Target, a polyketide cyclase / dehydrase and lipid transport protein from Laceyella: MQFTYQIEFNAPIEEVFHWLVDPQQQQEWKTELLETKWLELYNPENPVGIRFTQTVRQGKNTLELDGEVIEYYHPNIYGVKINKGSLSEEIIYRLEPLTSKQCRLHFKCTVQSRTAASKPKEWFAFLPSRFHHVKQLQRLKQQIEQ

Starting design, an 88-residue minibinder: MDDFVKELLEELKEVLLEVDDEEEFKKGLALVKFFQDNAEDPFNFPPIDVDEIDLEGAFEAFKKNKEEFSRNPDSIEYLALLLEKIKQ

Here is the predicted structure of the unmutated complex.
């Protein structure tokens, strides 16, 4: 299942791209994110194929997610694939400059669930994921535009 | 209520109309409460304990009135009221 979301920032495209990609900045808008570890030597010129782990808070527990950078074109495109147990998410961030001080994010997320055997079970995985990502992006806007 | 949260609740309502088993119905109602309670803070995501949900009669009433629920703009409020009863 797939969803898209668009949100505009009163900030330059370079700044927004940095907030999207940098693990320390990600902790400011992904408040469940506790730690990111690169599993390979990070290549700042083209990180495509680099794997990582993320430790996230989930209720009273923590969860370790496996990730891989799947798309990168500075400062316009950043894409990752994240495995969250039985869920797999492919996330593509596409930034479009509007002016020198404003840009628009085109967000796309594809959610796959291996345990969903019925239509309700697919939606019970998809709707929380959609809610979560949209709320994180709204928080990103708030953090950038403070 | 936030327009995005309203959209999610309408989609969840449509999913609930396809549910034919009590455990999935309880999970759907727990998600209704989750979206309403966490509209401002999506990261305070408590685990849902389905065994704590007692919906005796509510699921049967929902099944009997599925068409009315589908047409009624207040059906989301009805689901929220059912959740309030099971929190006791």
């Amino acid at each position: 299942m797939q969803f898209t979301y668009q949100i505009e920032f009163n900030a330059p495209i370079e700044e927004v791209f940095h907030w999207l990609v940098d693990p320390q900045q990600q902790q400011e808008w992904k408040t469940e994110l506790l730690e990111t570890k690169w599993l390979e030597l990070y290549n700042p010129e083209n990180p495509v194929g680099i794997r990582f782990t993320q430790t996230v808070r989930q209720g009273k527990n923590t969860l370790e997610l496996d990730g891989e950078v799947i798309e990168y074109y500075h400062p316009n495109i950043y894409g990752v694939k994240i495995n969250k147990g039985s869920l797999s998410e492919e996330i593509i961030y596409r930034l479009e400059p509007l002016t020198s001080k404003q840009c628009r994010l085109h967000f796309k997320c594809t959610v796959q669930s291996r345990t969903a055997a019925s239509k309700p079970k697919e939606w019970f995985a998809f709707l929380p994921s959609r809610f979560h990502h949209v709320k994180q992006l709204q928080r990103l806007k708030q953090q950038i535009e403070q | 209520m936030d327009d995005f949260v309203k959209e999610l609740l309408e989609e969840l309502k449509e999913v609930l109309l396809e549910v034919d088993d009590e455990e999935e119905f309880k999970k759907g109602l727990a998600l209704v409460k989750f979206f309403q309670d966490n509209a401002e803070d999506p990261f305070n995501f408590p685990p849902i304990d389905v065994d704590e949900i007692d919906l005796e009669g509510a699921f049967e009433a929902f099944k009997k009135n599925k068409e009315e629920f589908s047409r009624n703009p207040d059906s989301i409020e009805y689901l929220a009221l059912l959740l309030e009863k099971i929190k006791q």

The site is a helical stretch of the target. Pro120, Trp123, Phe124, Leu127, Pro128, Phe131 and Val134 form a hydrophobic strip, bordered by Ser118, Lys121, Arg130 and Lys135. The binder lays helices 1 and 2 along it. All structures and binding changes here come from computational modelling, and none is measured. Each design is compared with the incumbent, the best one so far. Residues numbered above 100 always belong to the target, and lower numbers to the binder unless stated.

## Design 1

The predicted effect of aspartate in place of Glu23 and phenylalanine in place of Asn38 is that binding gets weaker. Both sit in helix 2, where Glu23 makes no lasting target contact and Asn38 rests against Phe131. A ring at 38 may crowd that spot, but the mutant has no reliable placement to confirm it. The starting design stays the incumbent.

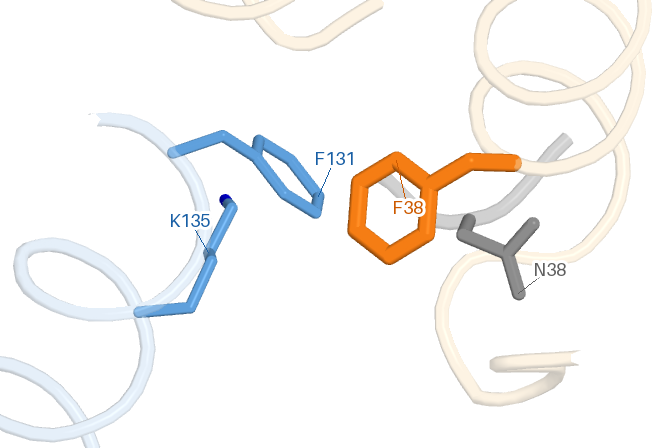
Phenylalanine in place of Asn38 near target Phe131 and Lys135, with the old side chain gray, the new one orange and target residues blue. The close-ups each come from a single predicted structure, whose polar contacts are dashed; a bond that most other predictions lack is treated as absent in the text.

## Design 2

The mutant with aspartate in place of Glu23 and tyrosine in place of Phe34 should, by prediction, bind far more avidly than the incumbent. Tyr34, in helix 2, keeps the old ring's contact with Phe131, and also packs against and hydrogen bonds to His132. Asp23 stays clear of the target, and loop residue Pro42 loses its packing on Lys135. Tyrosine's added hydroxyl is a plausible source of the gain, though it is not tested alone. Both mutations carry forward.

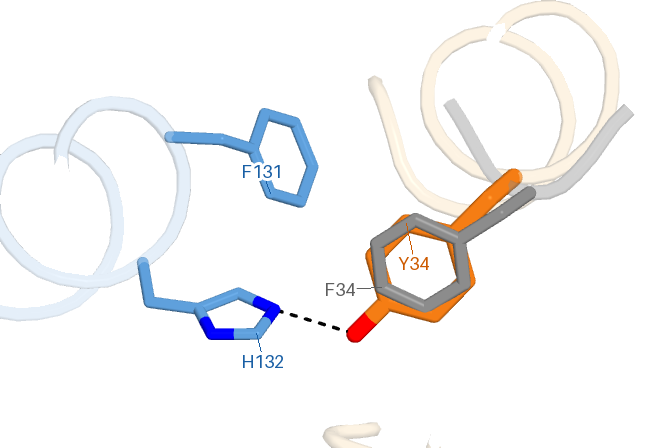
Tyrosine in place of Phe34, with target Phe131 and His132.

## Design 3

The model suggests that asparagine in place of Lys27 and serine in place of Phe35 leave affinity far lower than before. In the incumbent's helix 2, Lys27 lies against Phe124 and Phe35 covers Leu127, Pro128 and Phe131. Shorter polar side chains probably leave this greasy surface uncovered. No dependable complex emerges, and the pair is dropped.

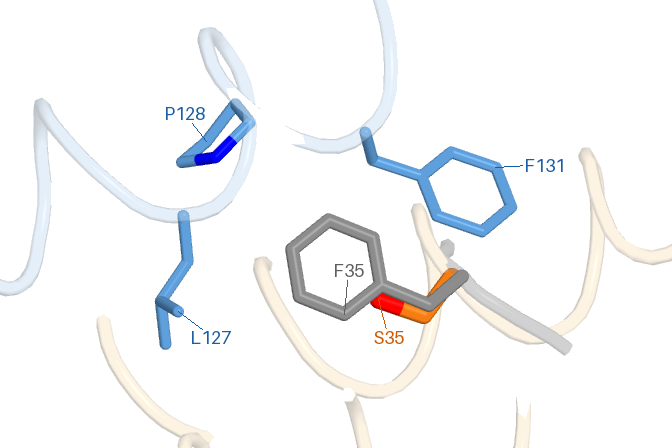
Serine in place of Phe35, with target Leu127, Pro128 and Phe131.

## Design 4

With tyrosine in place of Phe4, glutamate in place of Leu8, glutamine in place of Glu11 and methionine in place of Phe43, the binder's hold is expected to loosen greatly. In helix 1, Phe4 and Leu8 pack against Arg130 and Phe131, while Glu11 touches Leu127 and forms a salt bridge with Arg130. Loop residue Phe43 meets Arg139. Putting charge into the packing at 8 and removing it at 11 could both hurt, but the mutant's position is uncertain. None of the four is kept.

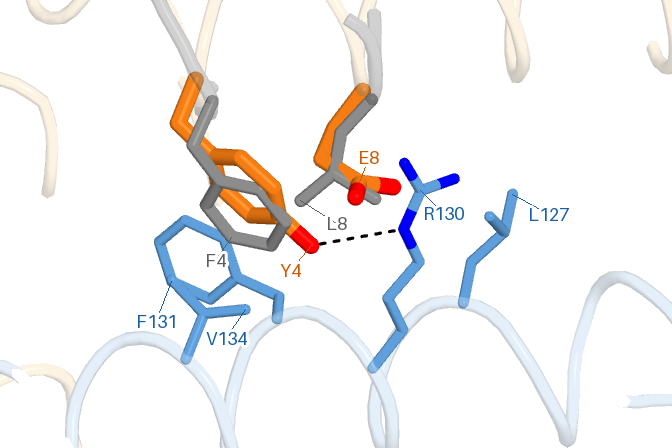
Tyrosine in place of Phe4 and glutamate in place of Leu8, with target Leu127, Arg130, Phe131 and Val134.

## Design 5

The computed effect of valine in place of Ala80 is that binding gets weaker. Neither side chain at this helix 4 position has a steady target contact, yet Tyr34 loses its hydrogen bond to His132. The branched valine may disturb the binder's own packing, an indirect effect the contacts cannot establish. Ala80 stays.

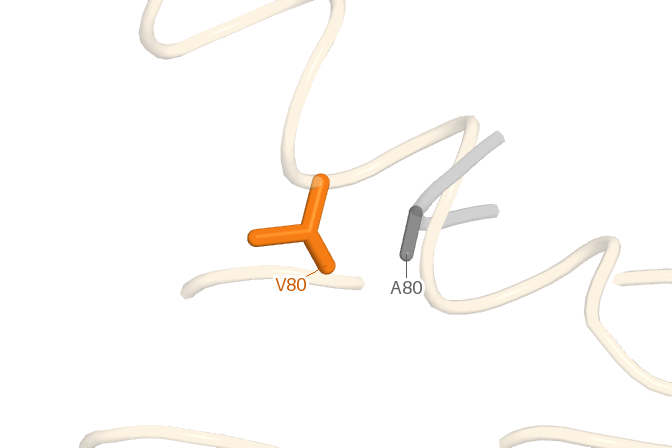
Valine in place of Ala80, with the old binder laid onto the new pose and no target residue close enough to draw.

## Design 6

The mutant with tyrosine in place of Phe4 and glutamine in place of Val15 is predicted to bind much less avidly than the incumbent. Phe4 lies on Arg130, Phe131 and Val134, and Val15, further along helix 1, nestles among Pro120, Trp123 and Phe124. Both mutations bring polar groups to largely hydrophobic contacts, so either could be responsible. The model cannot place this mutant with confidence, and it is set aside.

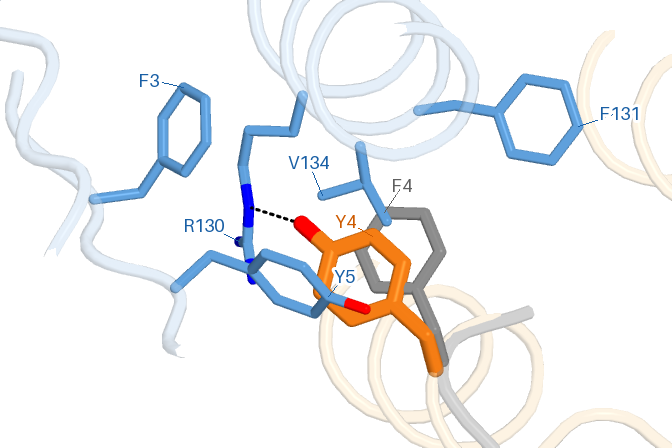
Tyrosine in place of Phe4, with the target's Phe3, Tyr5, Arg130, Phe131 and Val134.

## Design 7

Modelling suggests that isoleucine in place of Gly28 and phenylalanine in place of Leu31 leave affinity far lower than before. Both helix 2 positions face Phe124, which Gly28 grazes and Leu31 packs against. No trustworthy arrangement is found, perhaps because the added bulk leaves too little room for the target's ring. The incumbent stands.

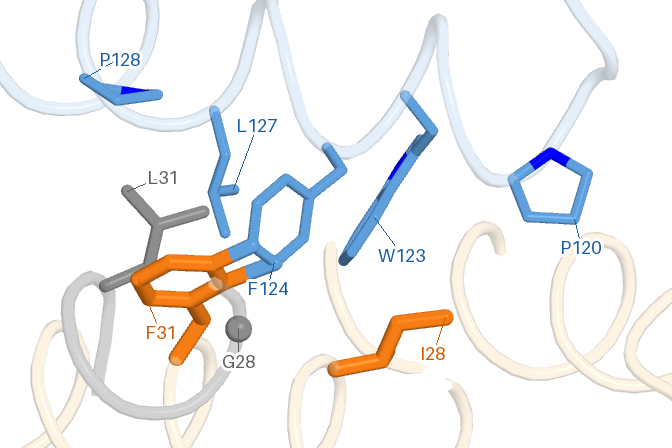
Phenylalanine in place of Leu31 and isoleucine in place of Gly28, with target Pro120, Trp123, Phe124, Leu127 and Pro128.

## Design 8

With tryptophan in place of Phe35, the binder's modelled hold loosens. The larger ring still reaches Leu127 and Phe131 but gives up Pro128. Val15 and Val19 also lose Pro120, and Leu31 loses Phe124, which suggests that tryptophan props the binder away from that end of the strip. Phe35 stays.

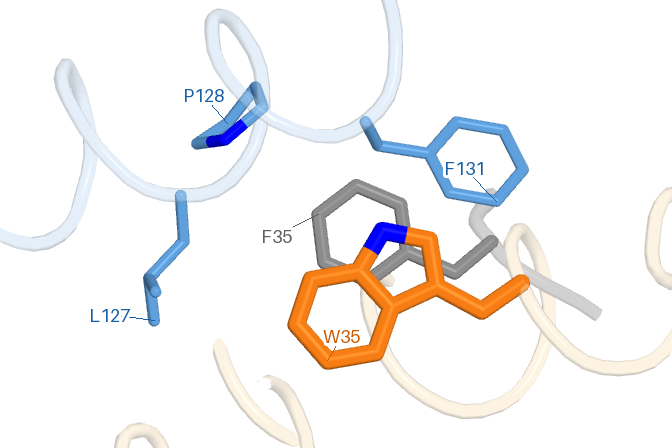
Tryptophan in place of Phe35, with target Leu127, Pro128 and Phe131.

## Design 9

The expected effect of asparagine in place of Asp2, aspartate in place of Phe4, tyrosine in place of Asn38 and tyrosine in place of Phe45 is that binding gets much weaker. The mutations remove the charge that pairs Asp2 with Lys135, replace hydrophobic packing at 4 with an acid, and enlarge the residues against Phe131 (38) and His132 (45, in a loop). Without a reliable complex their shares cannot be separated, and all are discarded.

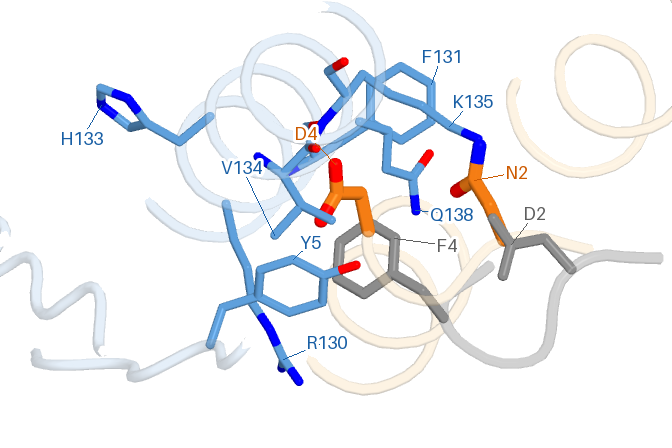
Aspartate in place of Phe4 and asparagine in place of Asp2, laid onto the earlier pose, with the target's Tyr5, Arg130, Phe131, His133, Val134, Lys135 and Gln138.

## Design 10

The mutant with aspartate in place of Pro42 should bind less avidly than the incumbent, according to the model. The proline brushes Lys135, Arg139 and Gln142, but the aspartate engages none of them. Glu11 gains Trp123, while Val19 loses Pro120 and hydrogen bonds disappear between Tyr34 and His132 and between the Ala39 backbone and Lys135. Proline's rigidity may help position this loop, and it is retained.

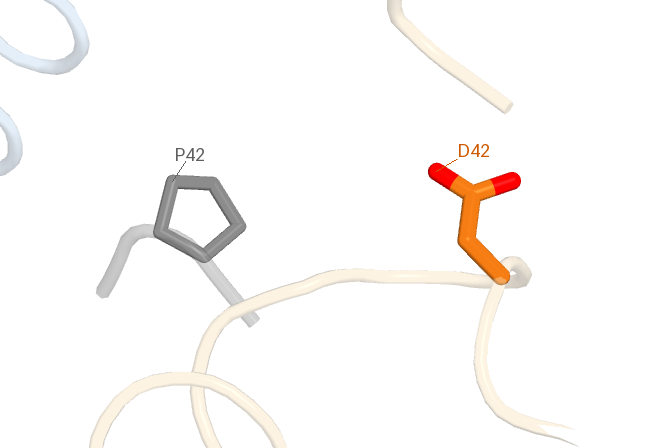
Aspartate in place of Pro42, with the old binder laid onto the new pose and no target residue within drawing range.

## Design 11

The model suggests that phenylalanine in place of Glu7 leaves affinity far lower than before. Glu7, in helix 1, forms a salt bridge with Arg130 that an uncharged ring cannot make. This mutation alone leaves the binder without a confident placement, whether through lost charge or added bulk. Glu7 stays.

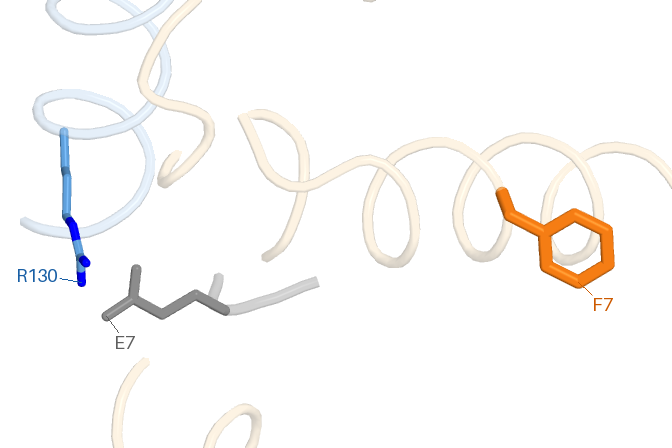
Phenylalanine in place of Glu7, laid onto the earlier pose, with target Arg130.

## Design 12

With serine in place of Leu31, the binder's hold is predicted to tighten. Where leucine packs against Phe124, serine only skims Trp123, Phe124 and Leu127, and the binder shifts on the target. Glu11 gains packing and a hydrogen bond with Trp123, and Phe4 reaches the target's Phe3. The Glu7–Arg130 bridge goes, as do the contacts of Leu12 with Leu127 and Val19 with Pro120. A smaller residue may let the helices seat better, consistent with the bulky pair in design 7. This design becomes the incumbent.

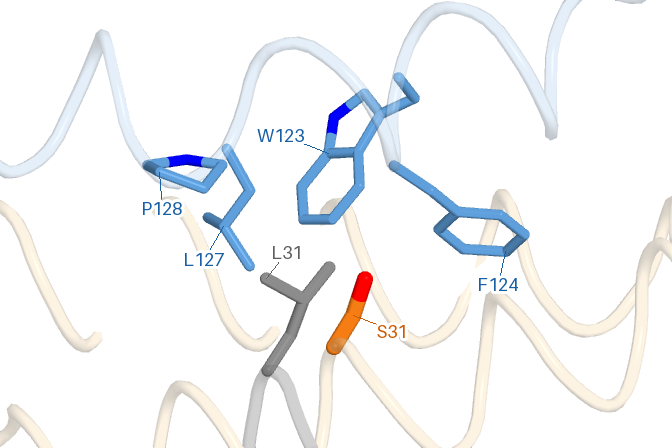
Serine in place of Leu31, with target Trp123, Phe124, Leu127 and Pro128.

## Design 13

The predicted effect of phenylalanine in place of Val5, leucine in place of Tyr34, isoleucine in place of Phe35 and tryptophan in place of Asn38 is that binding gets far weaker. Val5 in helix 1 is off the target, but Tyr34 and Phe35 both cover Leu127 and Phe131, with Asn38 also against Phe131. Removing those rings and adding one at 38 probably spoils the fit, though the resulting complex is too uncertain to tell. Nothing carries forward.

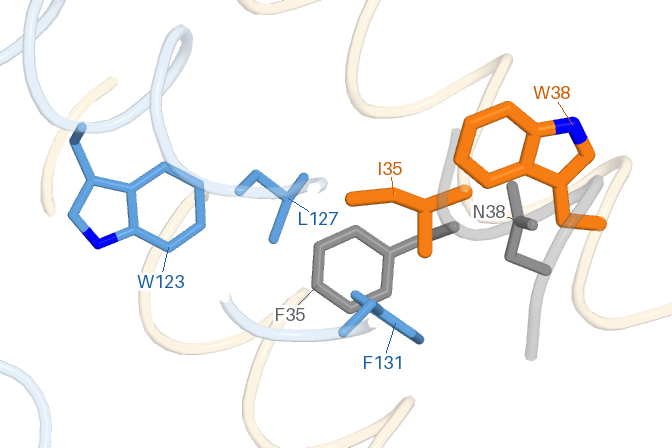
Tryptophan in place of Asn38 and isoleucine in place of Phe35, laid onto the earlier pose, with target Trp123, Leu127 and Phe131.

## Design 14

The mutant with leucine in place of Val5, alanine in place of Val15, proline in place of Gly28 and phenylalanine in place of Tyr34 is expected to bind far less avidly than the incumbent. Alanine offers Pro120, Trp123 and Phe124 less surface, proline could kink helix 2 beside Phe124, and position 34 loses its hydroxyl. These remain guesses, since no credible placement emerges. The incumbent is unchanged.

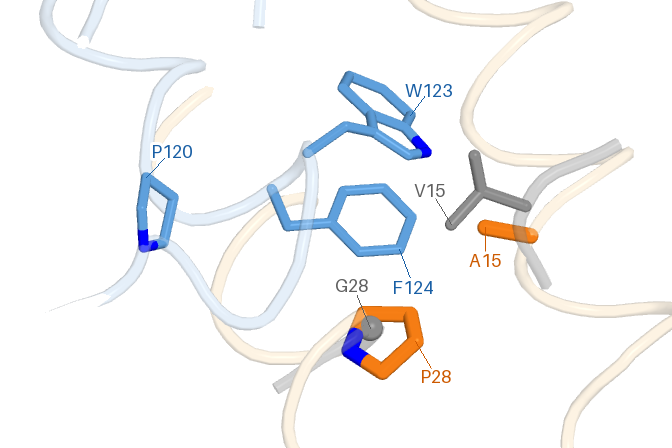
Alanine in place of Val15 and proline in place of Gly28, with target Pro120, Trp123 and Phe124.

## Design 15

The model suggests that threonine in place of Asp21 leaves affinity higher than before. This loop position makes no steady target contact with either side chain. Elsewhere the Asp2–Lys135 and Glu7–Arg130 salt bridges return, Glu11 moves from Trp123 to Leu127, and Phe4 leaves the target's Phe3. The restored charge pairs may account for the gain, though how threonine brings them about is unclear. Thr21 carries forward.

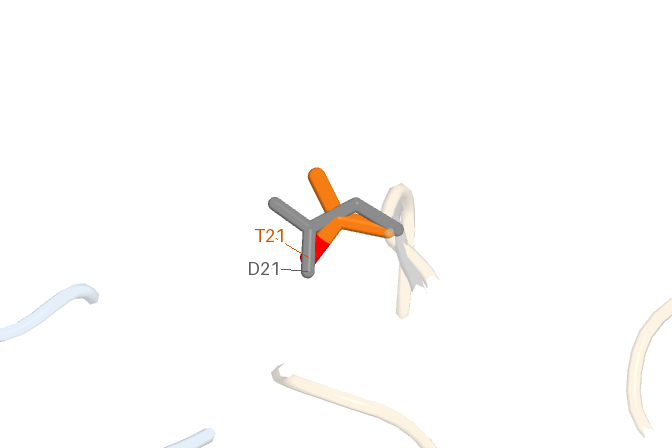
Threonine in place of Asp21, with the old binder laid onto the new pose and no target residue near enough to show.

## Design 16

With leucine in place of Phe4, threonine in place of Val5, alanine in place of Lys27 and glycine in place of Glu77, the binder's computed hold tightens. Leu4 keeps Phe131 and Val134 but lets go of Arg130, and Thr5 only grazes Phe131, which Val5 packs against in the incumbent. Ala27 preserves contact with Lys121 and Phe124, perhaps usefully removing a positive charge beside the target's lysine. Position 77, in helix 4, stays off the target. No single mutation can be credited, and all four are kept.

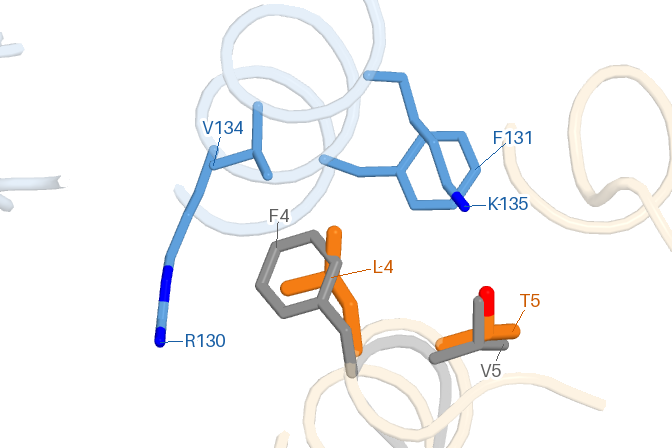
Leucine in place of Phe4 and threonine in place of Val5, with target Arg130, Phe131, Val134 and Lys135.

## Design 17

The modelled effect of alanine in place of Leu4 is that binding gets weaker. Leucine packs against Phe131 and Val134, whereas alanine hardly reaches Phe131 and Lys135. Leu8 trades Arg130 for Leu127, the Glu7–Arg130 bridge breaks, and Asp23 loses its packing on Lys121. A methyl group seems too small to anchor this end of helix 1, so Leu4 stays.

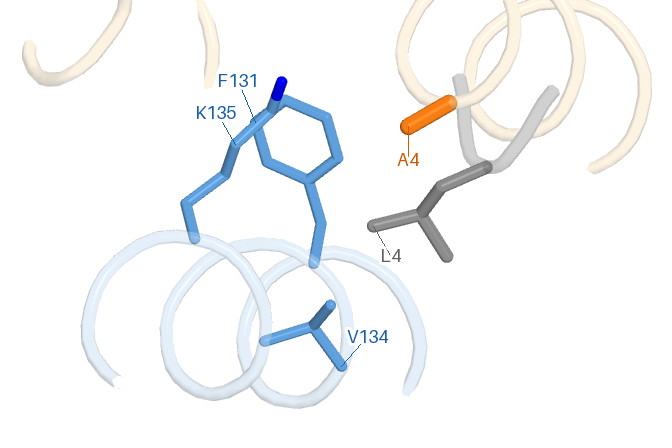
Alanine in place of Leu4, with target Phe131, Val134 and Lys135.

## What the target wants

The best overall is design 16, which has a confidently modelled interface and is predicted to bind far better than the start. It carries Leu4, Thr5, Thr21, Asp23, Ala27, Ser31, Tyr34 and Gly77.

Final design: MDDLTKELLEELKEVLLEVDTEDEFKAGLASVKYFQDNAEDPFNFPPIDVDEIDLEGAFEAFKKNKEEFSRNPDSIGYLALLLEKIKQ

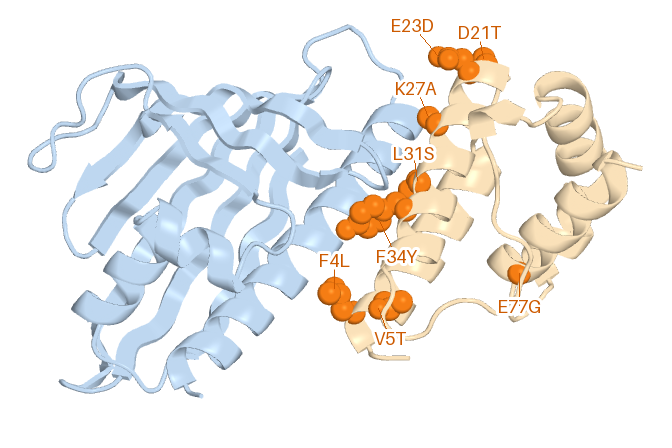
The final complex, with the target pale blue, the binder pale orange and side chains that differ from the start as orange spheres.

The predictions favor hydrophobic cover along the strip. Leu4 and Leu8 meet the Phe131 end, while Leu12, Val15, Leu16 and Val19 gather around Phe124. Position 4 needs a sizeable nonpolar side chain. On helix 2, tyrosine at 34 and phenylalanine at 35 cover Pro128 and Phe131, and the early hydrogen bond to His132 does not persist. Small residues suit 27, 28 and 31 beside Phe124, whose backbone makes a hydrogen bond with Ser31 in the final complex.

Around the rim, the favored designs carry acids: Glu7 and Glu11 for Arg130, Asp2 and Glu40 for Lys135, Asp23 for Lys121, and Glu24 for a hydrogen bond to Ser118.

On their own, phenylalanine at 7, alanine at 4, tryptophan at 35, aspartate at 42 and valine at 80 all lower predicted affinity. Rings at 38, bulk at 28 and 31, and polar groups at 4, 8, 15 or 35 also look worth avoiding, though that evidence comes only from combined mutations.